# A minibinder against a Bacteroidia HEAT repeat protein

The target is a HEAT repeat domain-containing protein from Bacteroidia.

Target sequence: MSNISKKDLHNAIILGLNSTDDKVVLDSINQLRKDGKSEDITLLLDLMISNSGREIQSTIHSFLADLKNQDTDKIIIKAIGDDKYIAIRKILIAICWEASIDFSKYISTFVDLVIESDFEISFEAFTVIENLTEKISEEVKPTEMAKLKDAISGASPEKKGLIHEAIHIIEQL

Starting binder sequence: MTREEYEAAARPSEGDFDEDIFRRAVEIVVERDDEGRAWLVLRDADGNELKAYELSPDKSKRGKISLRVAGILVSYFFILKAR

The predicted pose of the binder on its target:
């Protein structure tokens, strides 16, 4: 067994993530699956911004979609609202319905995205709402339904369908 | 399309929806693969597959879309083409 410290291992991973050799980058991402912490998710998000390689993007997306640790929910939600990550916002929202993590307590974030965003982002946010499995408090439900109902008349034709279906889903949660 | 062919053609950095794919598409169709799985497929004018969504009988999940979501995408396609 290696006697390398956790700090030395973590530093080696960070160096590998910044490599110009895609194979080294991919190996470092795989090492994070084994030895990573929740805080290391931000390193992967930063890498998605800085490295446009198709295989690297796919590998990070798959890593994030495989997340099971509920404590990572705050990290993903914070990143969705952060303009630093606007280029990957669609992927970040997709993670919220692809991962085995419950995002029901953030229903307001996804309702706001459905209403306020272009169709691409609204569609992803709708898919999160459709996939919610946990009960929403009876206090929150009327507020979110009212926001959606108030938005219908001003919505583009393609968004009216999303908004209408979101109301139906939330009513049944 | 086989599962392996679909996965090889996937664009990993893209989400489930890309407006440019819908602009380029001239056909939207439901097809079955050799295993009987249903797919919503978008094709360009040359017959090239731009995107395929496997259909799920219930909620959307990783790699699959619900019939509700499929209906929303079909509606979007026709709204876009009417412009």
């Amino acid at each position: 067994m290696s006697n390398i410290s956790k700090k030395d291992l973590h530093n080696a991973i960070i160096l590998g993530l910044n490599s110009t050799d895609d194979k080294v980058v991919l190996d470092s991402i795989n090492q994070l699956r084994k030895d990573g912490k929740s805080e290391d998710i931000t390193l992967l998000l930063d890498l998605m911004i800085s490295n446009s390689g198709r295989e690297i993007q796919s590998t990070i997306h798959s890593f994030l979609a495989d997340l099971k640790n509920q404590d990572t929910d705050k990290i993903i939600i914070k990143a969705i609202g952060d303009d630093k990550y606007i280029a990957i916002r669609k992927i970040l929202i997709a993670i919220c319905w692809e991962a085995s993590i419950d995002f029901s307590k953030y229903i307001s974030t996804f309702v706001d995205l459905v209403i306020e965003s272009d169709f691409e982002i609204s569609f992803e946010a709708f898919t999160v709402i459709e996939n919610l499995t946990e009960k929403i408090s009876e206090e929150v439900k009327p507020t979110e339904m009212a926001k959606l109902k108030d938005a219908i008349s001003g919505a583009s034709p393609e968004k009216k369908g999303l908004i209408h279906e979101a109301i139906h889903i939330i009513e049944q949660l | 399309m086989t599962r392996e062919e679909y996965e090889a053609a996937a664009r990993p950095s893209e989400g489930d929806f890309d407006e440019d794919i819908f602009r380029r598409a001239v056909e939207i169709v439901v097809e079955r693969d050799d295993e009987g799985r249903a797919w919503l497929v978008l094709r360009d004018a040359d017959g090239n597959e731009l995107k395929a969504y496997e259909l799920s009988p219930d909620k959307s999940k990783r790699g699959k879309i619900s019939l509700r979501v499929a209906g929303i995408l079909v509606s979007y396609f026709f709204i876009l083409k009417a412009r």

Every structure and binding effect described here is computed, not measured.

## Helix 3 and the loop around binder position 17

The first step combines F17V and I72L, and the predicted interaction gains a great deal of strength over the starting design. In the binder's loop, Val17 does what Phe17 did, lying against the target's Phe119, Glu120 and Phe123 with a backbone hydrogen bond to Lys90. On helix 3, Ile72 touched the target's Phe126 and Leu162, whereas Leu72 meets Phe123, Phe126 and Glu165. The binder's Asp16 also picks up target Phe123 and Thr127, though its Val69 loses Phe126.

The new side chains may fit this aromatic surface better, but the credit cannot be divided between them. This variant becomes the current lead.

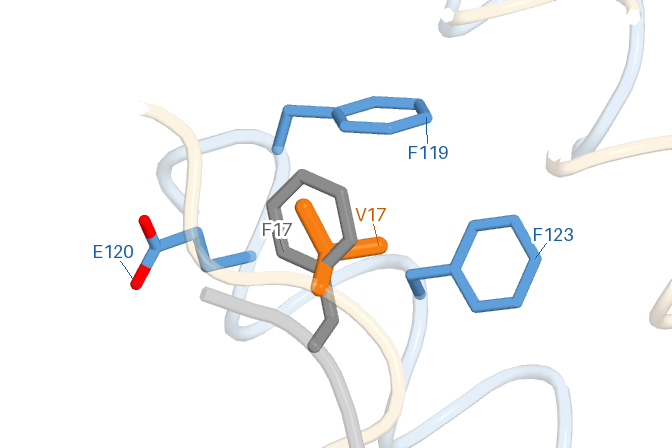
F17V beside target Phe119, Glu120 and Phe123, with the old side chain in gray, the new one in orange and target residues in blue. Throughout, dashed lines are the polar contacts of just the one model drawn; the description keeps to bonds found in a majority of the models.

Versus the current lead, the D16S variant is predicted to be the stronger binder. Asp16 held a negative charge close to the target's Glu124. Serine gives up the hydrogen bond to target Thr127 but adds one to Glu124, while keeping the backbone bond to that residue and the contact with Phe123. Relief of charge repulsion is a likely reason for the gain, and D16S is carried forward.

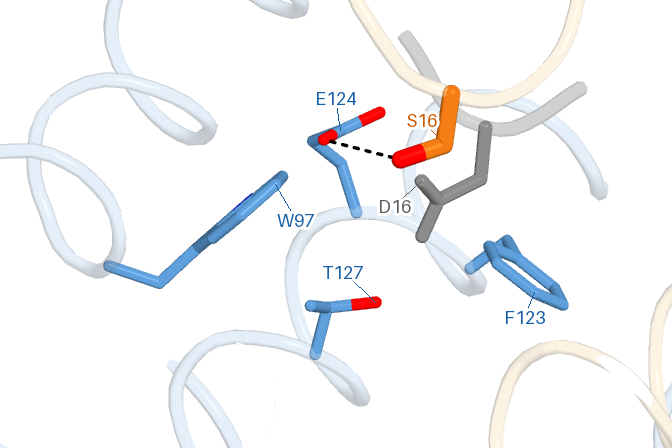
D16S with target Trp97, Phe123, Glu124 and Thr127.

When P12G is modeled, the stability of the complex is essentially unaffected. Pro12 rested against the target's Ser62, while glycine only grazes Trp97 and Glu98. Neither that contact nor proline's rigidity seems important to this loop, and the lead stays as it is.

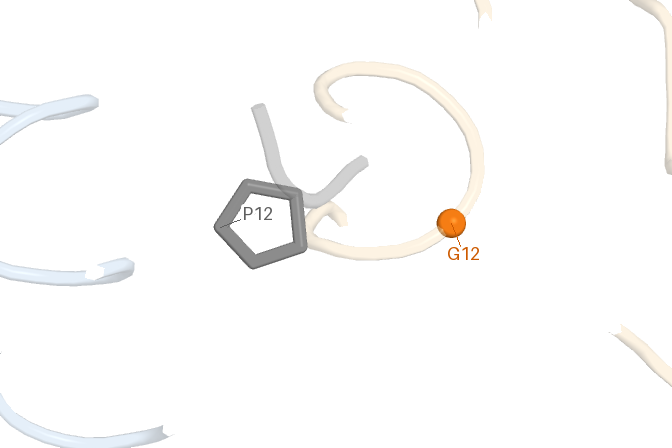
P12G with the old binder laid onto the new pose and no target residue near enough to draw.

## Helix 3 and the loop leading into it

There is reason to expect that Y76W makes binding much weaker. Tryptophan on helix 3 reaches the same target residues as tyrosine, Phe119 and Glu158. Elsewhere, however, the binder's Ser16 loses its Phe123 contact and its backbone bond to Glu124, and its Leu72 parts from target Leu162. The larger ring may nudge the binder out of register, a cost that a new hydrogen bond from binder Lys59 to the backbone of target Glu130 does not offset. Tyr76 stays.

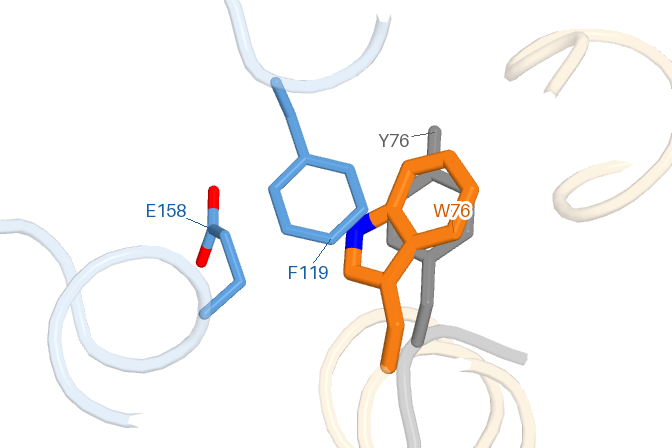
Y76W beside target Phe119 and Glu158.

With R62N, the predicted interaction keeps about the strength of the current lead. The binder's Arg62 looks well engaged, forming a salt bridge with target Asp66, a hydrogen bond to target Ser62 and contacts with Ala65 and Glu98. Asparagine merely brushes the target's Trp97, Glu98 and Ser100. Perhaps the arginine's polar bonds barely repay the cost of shedding water and ordering a long side chain. The substitution is not kept.

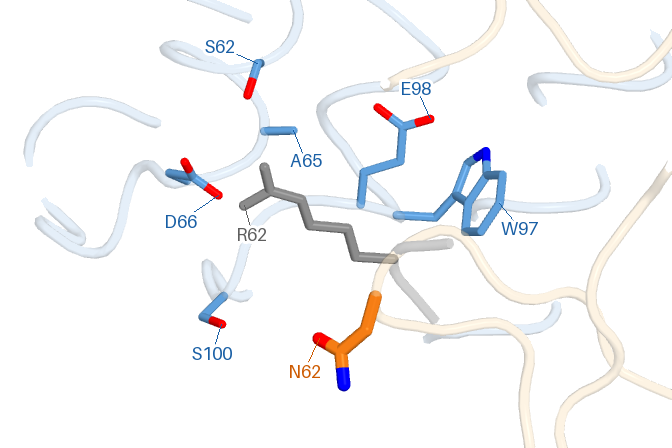
R62N with target Ser62, Ala65, Asp66, Trp97, Glu98 and Ser100.

Compared with the current lead, Y76I is expected to be the weaker binder. Isoleucine holds on to target Phe119 and touches Phe123, but no longer reaches Glu158. Along helix 3, Arg68 loses target Phe126, and Leu72 loses target Gly161 and Leu162. A short, branched side chain apparently cannot span this site as a flat ring does, so tyrosine remains.

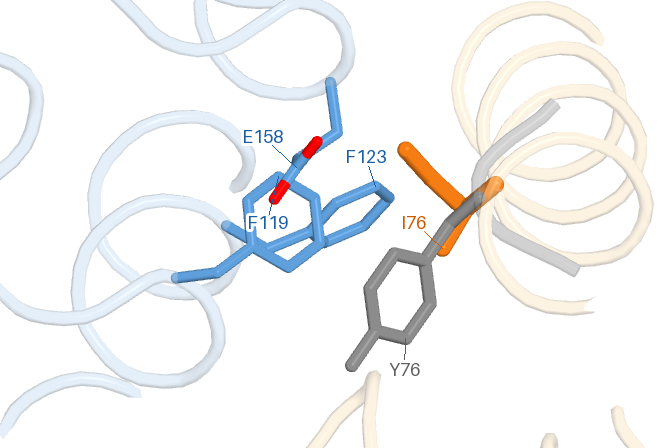
Y76I among target Phe119, Phe123 and Glu158.

Modeling S66N gives a strongly destabilized complex. The binder's Ser66, in the loop just before helix 3, hydrogen bonds to the target's Glu130. Asparagine can also donate a hydrogen bond, but may be too large or differently angled for this spot. The variant cannot be placed reliably on the target, so that remains a guess, and the lead keeps serine.

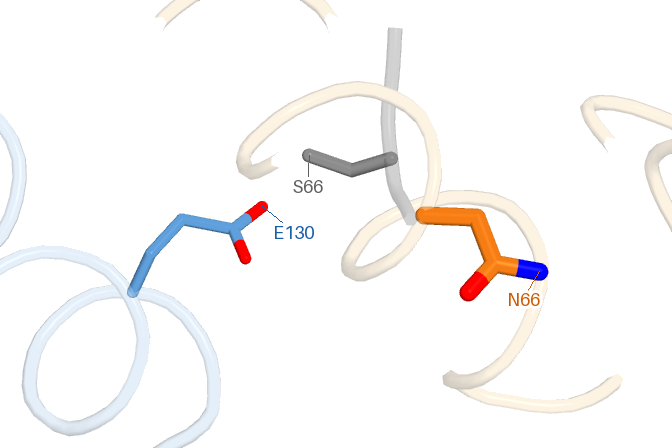
S66N laid onto the lead's pose, next to target Glu130.

Together, D18E and R62L can be expected to make binding far weaker. The binder's Asp18 sits near the like charge of target Glu120, a mismatch glutamate would preserve, and leucine cannot make arginine's polar bonds to target Ser62 and Asp66. No dependable pose emerges to show the new contacts. Since R62N is tolerated, losing arginine alone is an unlikely explanation, but neither substitution can be singled out. Both are dropped.

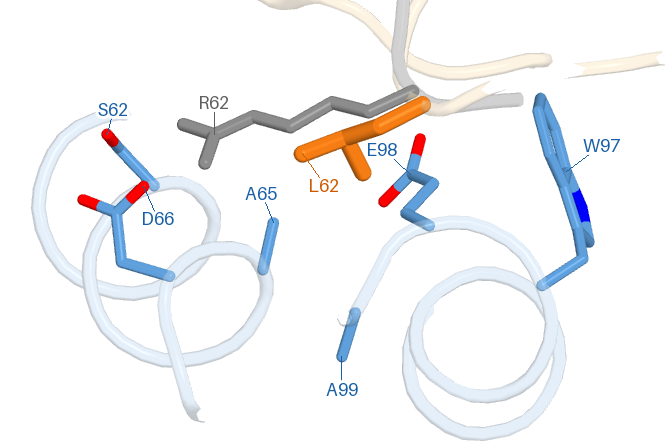
R62L laid onto the lead's pose, with target Ser62, Ala65, Asp66, Trp97, Glu98 and Ala99.

## The target's aromatic patch and its margins

The computed interaction of the E14D variant is about as strong as the current lead's. Either acid leaves this loop position at the fringe, glutamate skimming target His61, Lys90 and Ile91, and aspartate His61, Trp97 and Glu98. The binder's Ser16 loses the same contacts as it does with Y76W, so those losses alone probably do not explain that earlier result. The lead is unchanged.

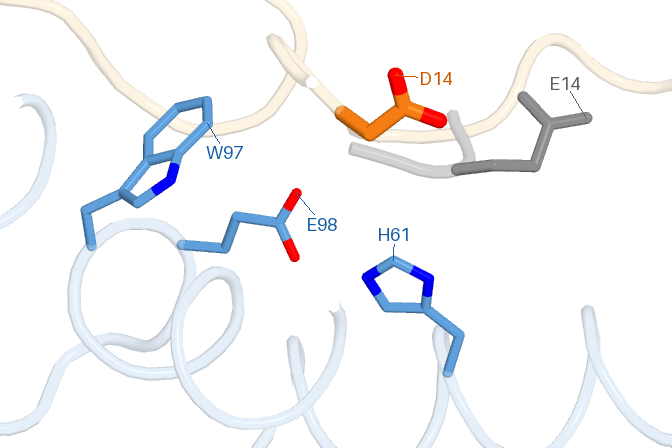
E14D near target His61, Trp97 and Glu98, with the old binder laid onto the new pose.

Y76F is predicted to bind about as well as the current lead. Phenylalanine preserves the contacts with target Phe119 and Glu158, which suggests that the hydroxyl is dispensable. Taken with tryptophan and isoleucine, this points to a six-membered aromatic ring as the best fit among those tried. Tyr76 is retained.

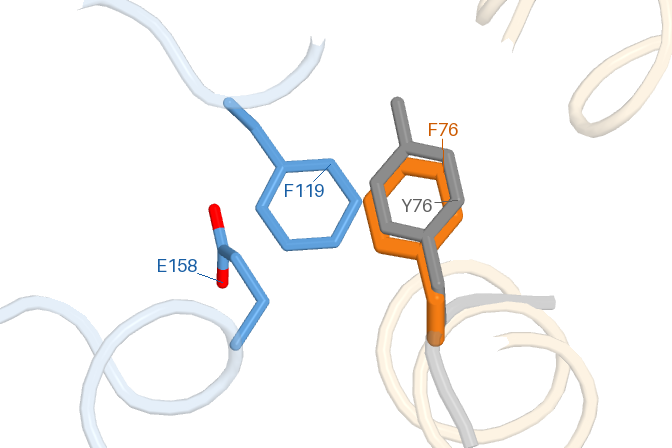
Y76F beside target Phe119 and Glu158.

When V17R and L72H are modeled together, the complex is greatly destabilized. In the lead, Val17 covers target Phe119, Glu120 and Phe123, while Leu72 nestles among Phe123, Phe126, Gly161, Leu162 and Glu165. Charged or polar groups would plausibly be costly to bury on this largely nonpolar surface. The variant has no trustworthy pose, however, and the effects cannot be separated. Neither substitution is kept.

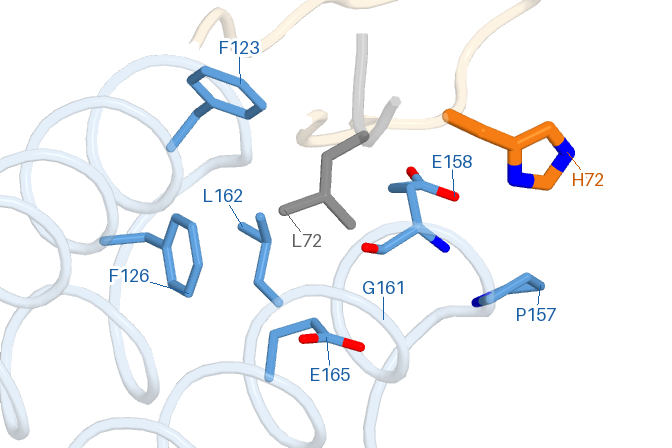
L72H laid onto the lead's pose, amid target Phe123, Phe126, Pro157, Glu158, Gly161, Leu162 and Glu165.

There is reason to expect weaker binding from I79V. Toward the end of helix 3, Ile79 lies against the target's Pro157 and Glu158. Valine, shorter by a carbon, reaches only Glu158. The lost nonpolar contact with the proline ring probably accounts for the decline, and isoleucine stays.

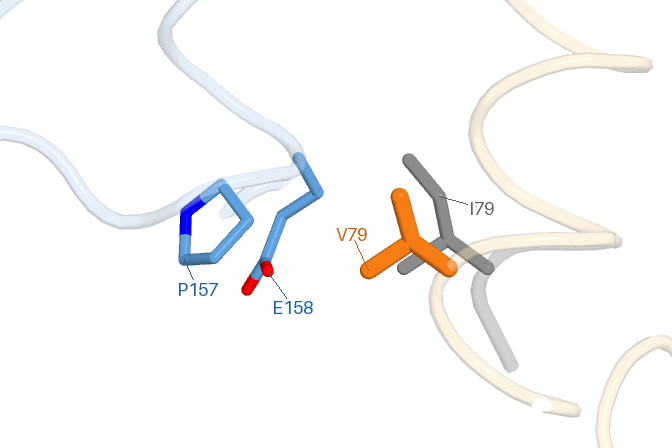
I79V with target Pro157 and Glu158.

With V17H, the predicted interaction loses a great deal of strength against the current lead. Histidine hardly meets target Glu120, and valine's packing on Phe119 and Phe123 disappears along with the backbone bond to Lys90. The binder's neighboring Ser16 lets go of Phe123 and Glu124, although its Asp18 gains a salt bridge with target Lys90. The polar ring seems to unseat this stretch of loop, so Val17 remains.

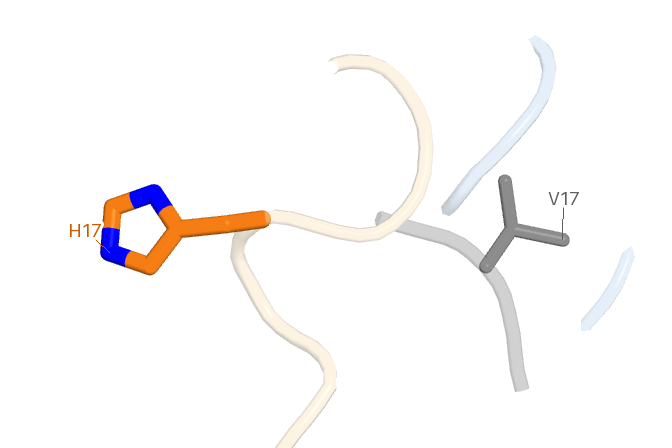
V17H with the old binder laid onto the new pose and no target residue within drawing range.

## Along the target helix from Phe123 to Glu130

Set against the current lead, S66K is predicted to be by far the weaker binder. Lysine might seem a natural partner for target Glu130, to which serine hydrogen bonds, yet the variant finds no convincing placement. As asparagine also fares badly, small size and bonding geometry probably matter more here than complementary charge. The lead keeps Ser66.

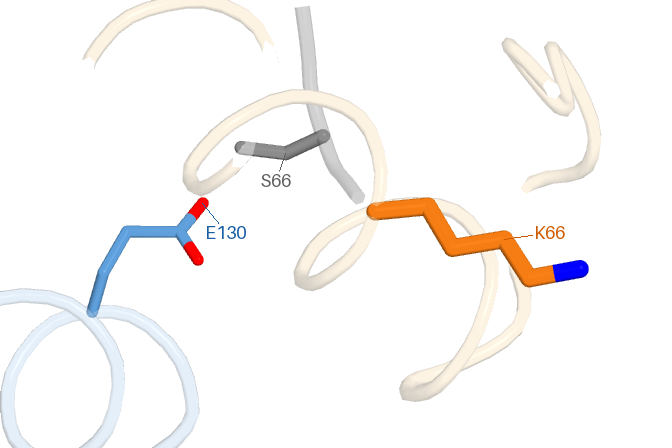
S66K laid onto the lead's pose, next to target Glu130.

When S16L is modeled, the complex is stabilized. Leucine gives up serine's side-chain hydrogen bond to target Glu124 but keeps the backbone bond, and its packing extends beyond Phe123 to Trp97, Glu124 and Thr127. The progression from aspartate to serine to leucine suggests that this site benefits first from losing a negative charge and then from added nonpolar contact. S16L joins the current lead.

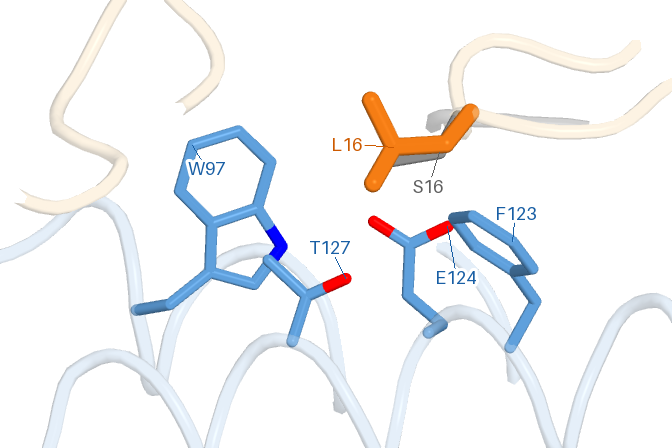
S16L with target Trp97, Phe123, Glu124 and Thr127.

L73V is expected to make binding neither appreciably stronger nor weaker. Both side chains touch the target's Phe123 from helix 3, and the binder's Val69 gains a contact with target Glu130. The smaller residue appears sufficient but brings no advantage, so Leu73 stays.

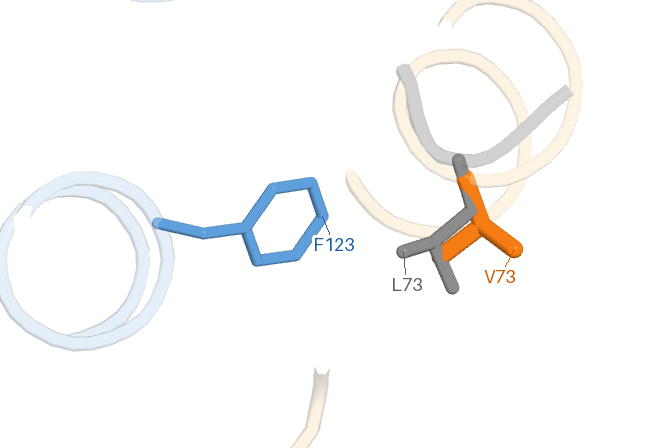
L73V beside target Phe123.

## The interface as a whole

The best design overall carries D16L, F17V and I72L relative to the start, and is predicted to bind far more strongly, with a confidently modeled interface.

Final binder sequence: MTREEYEAAARPSEGLVDEDIFRRAVEIVVERDDEGRAWLVLRDADGNELKAYELSPDKSKRGKISLRVAGLLVSYFFILKAR

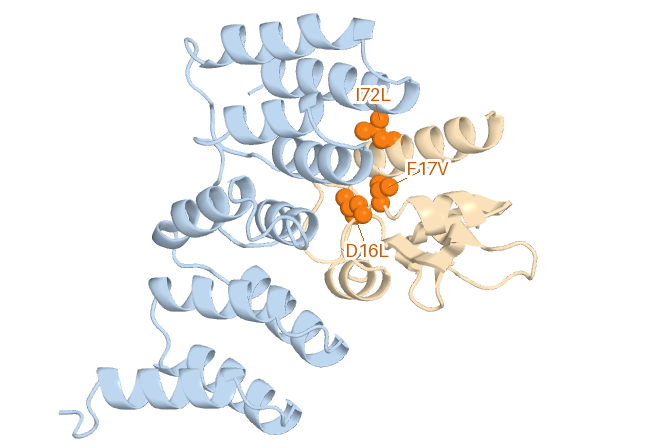
The whole final complex, with the target in pale blue, the binder in pale orange and the side chains that differ from the start as orange spheres.

The predictions favor a binder that covers the target's Phe119, Phe123 and Phe126 with well-fitted nonpolar side chains. From the loop, that means leucine at position 16 and, in the best combination tried, valine at 17, with backbone hydrogen bonds to target Glu124 and Lys90. From helix 3, it means an aliphatic residue such as leucine at 72, tyrosine or phenylalanine at 76, and isoleucine at 79 to reach target Pro157. Beside this patch, a small serine at binder position 66 is the preferred partner for target Glu130.

Binder positions 12, 14, 62 and 73 tolerate the single substitutions tried. The predictions disfavor an acid at 16, histidine at 17, asparagine or lysine at 66, tryptophan or isoleucine at 76 and a shorter side chain at 79, as well as the pairs D18E with R62L and V17R with L72H.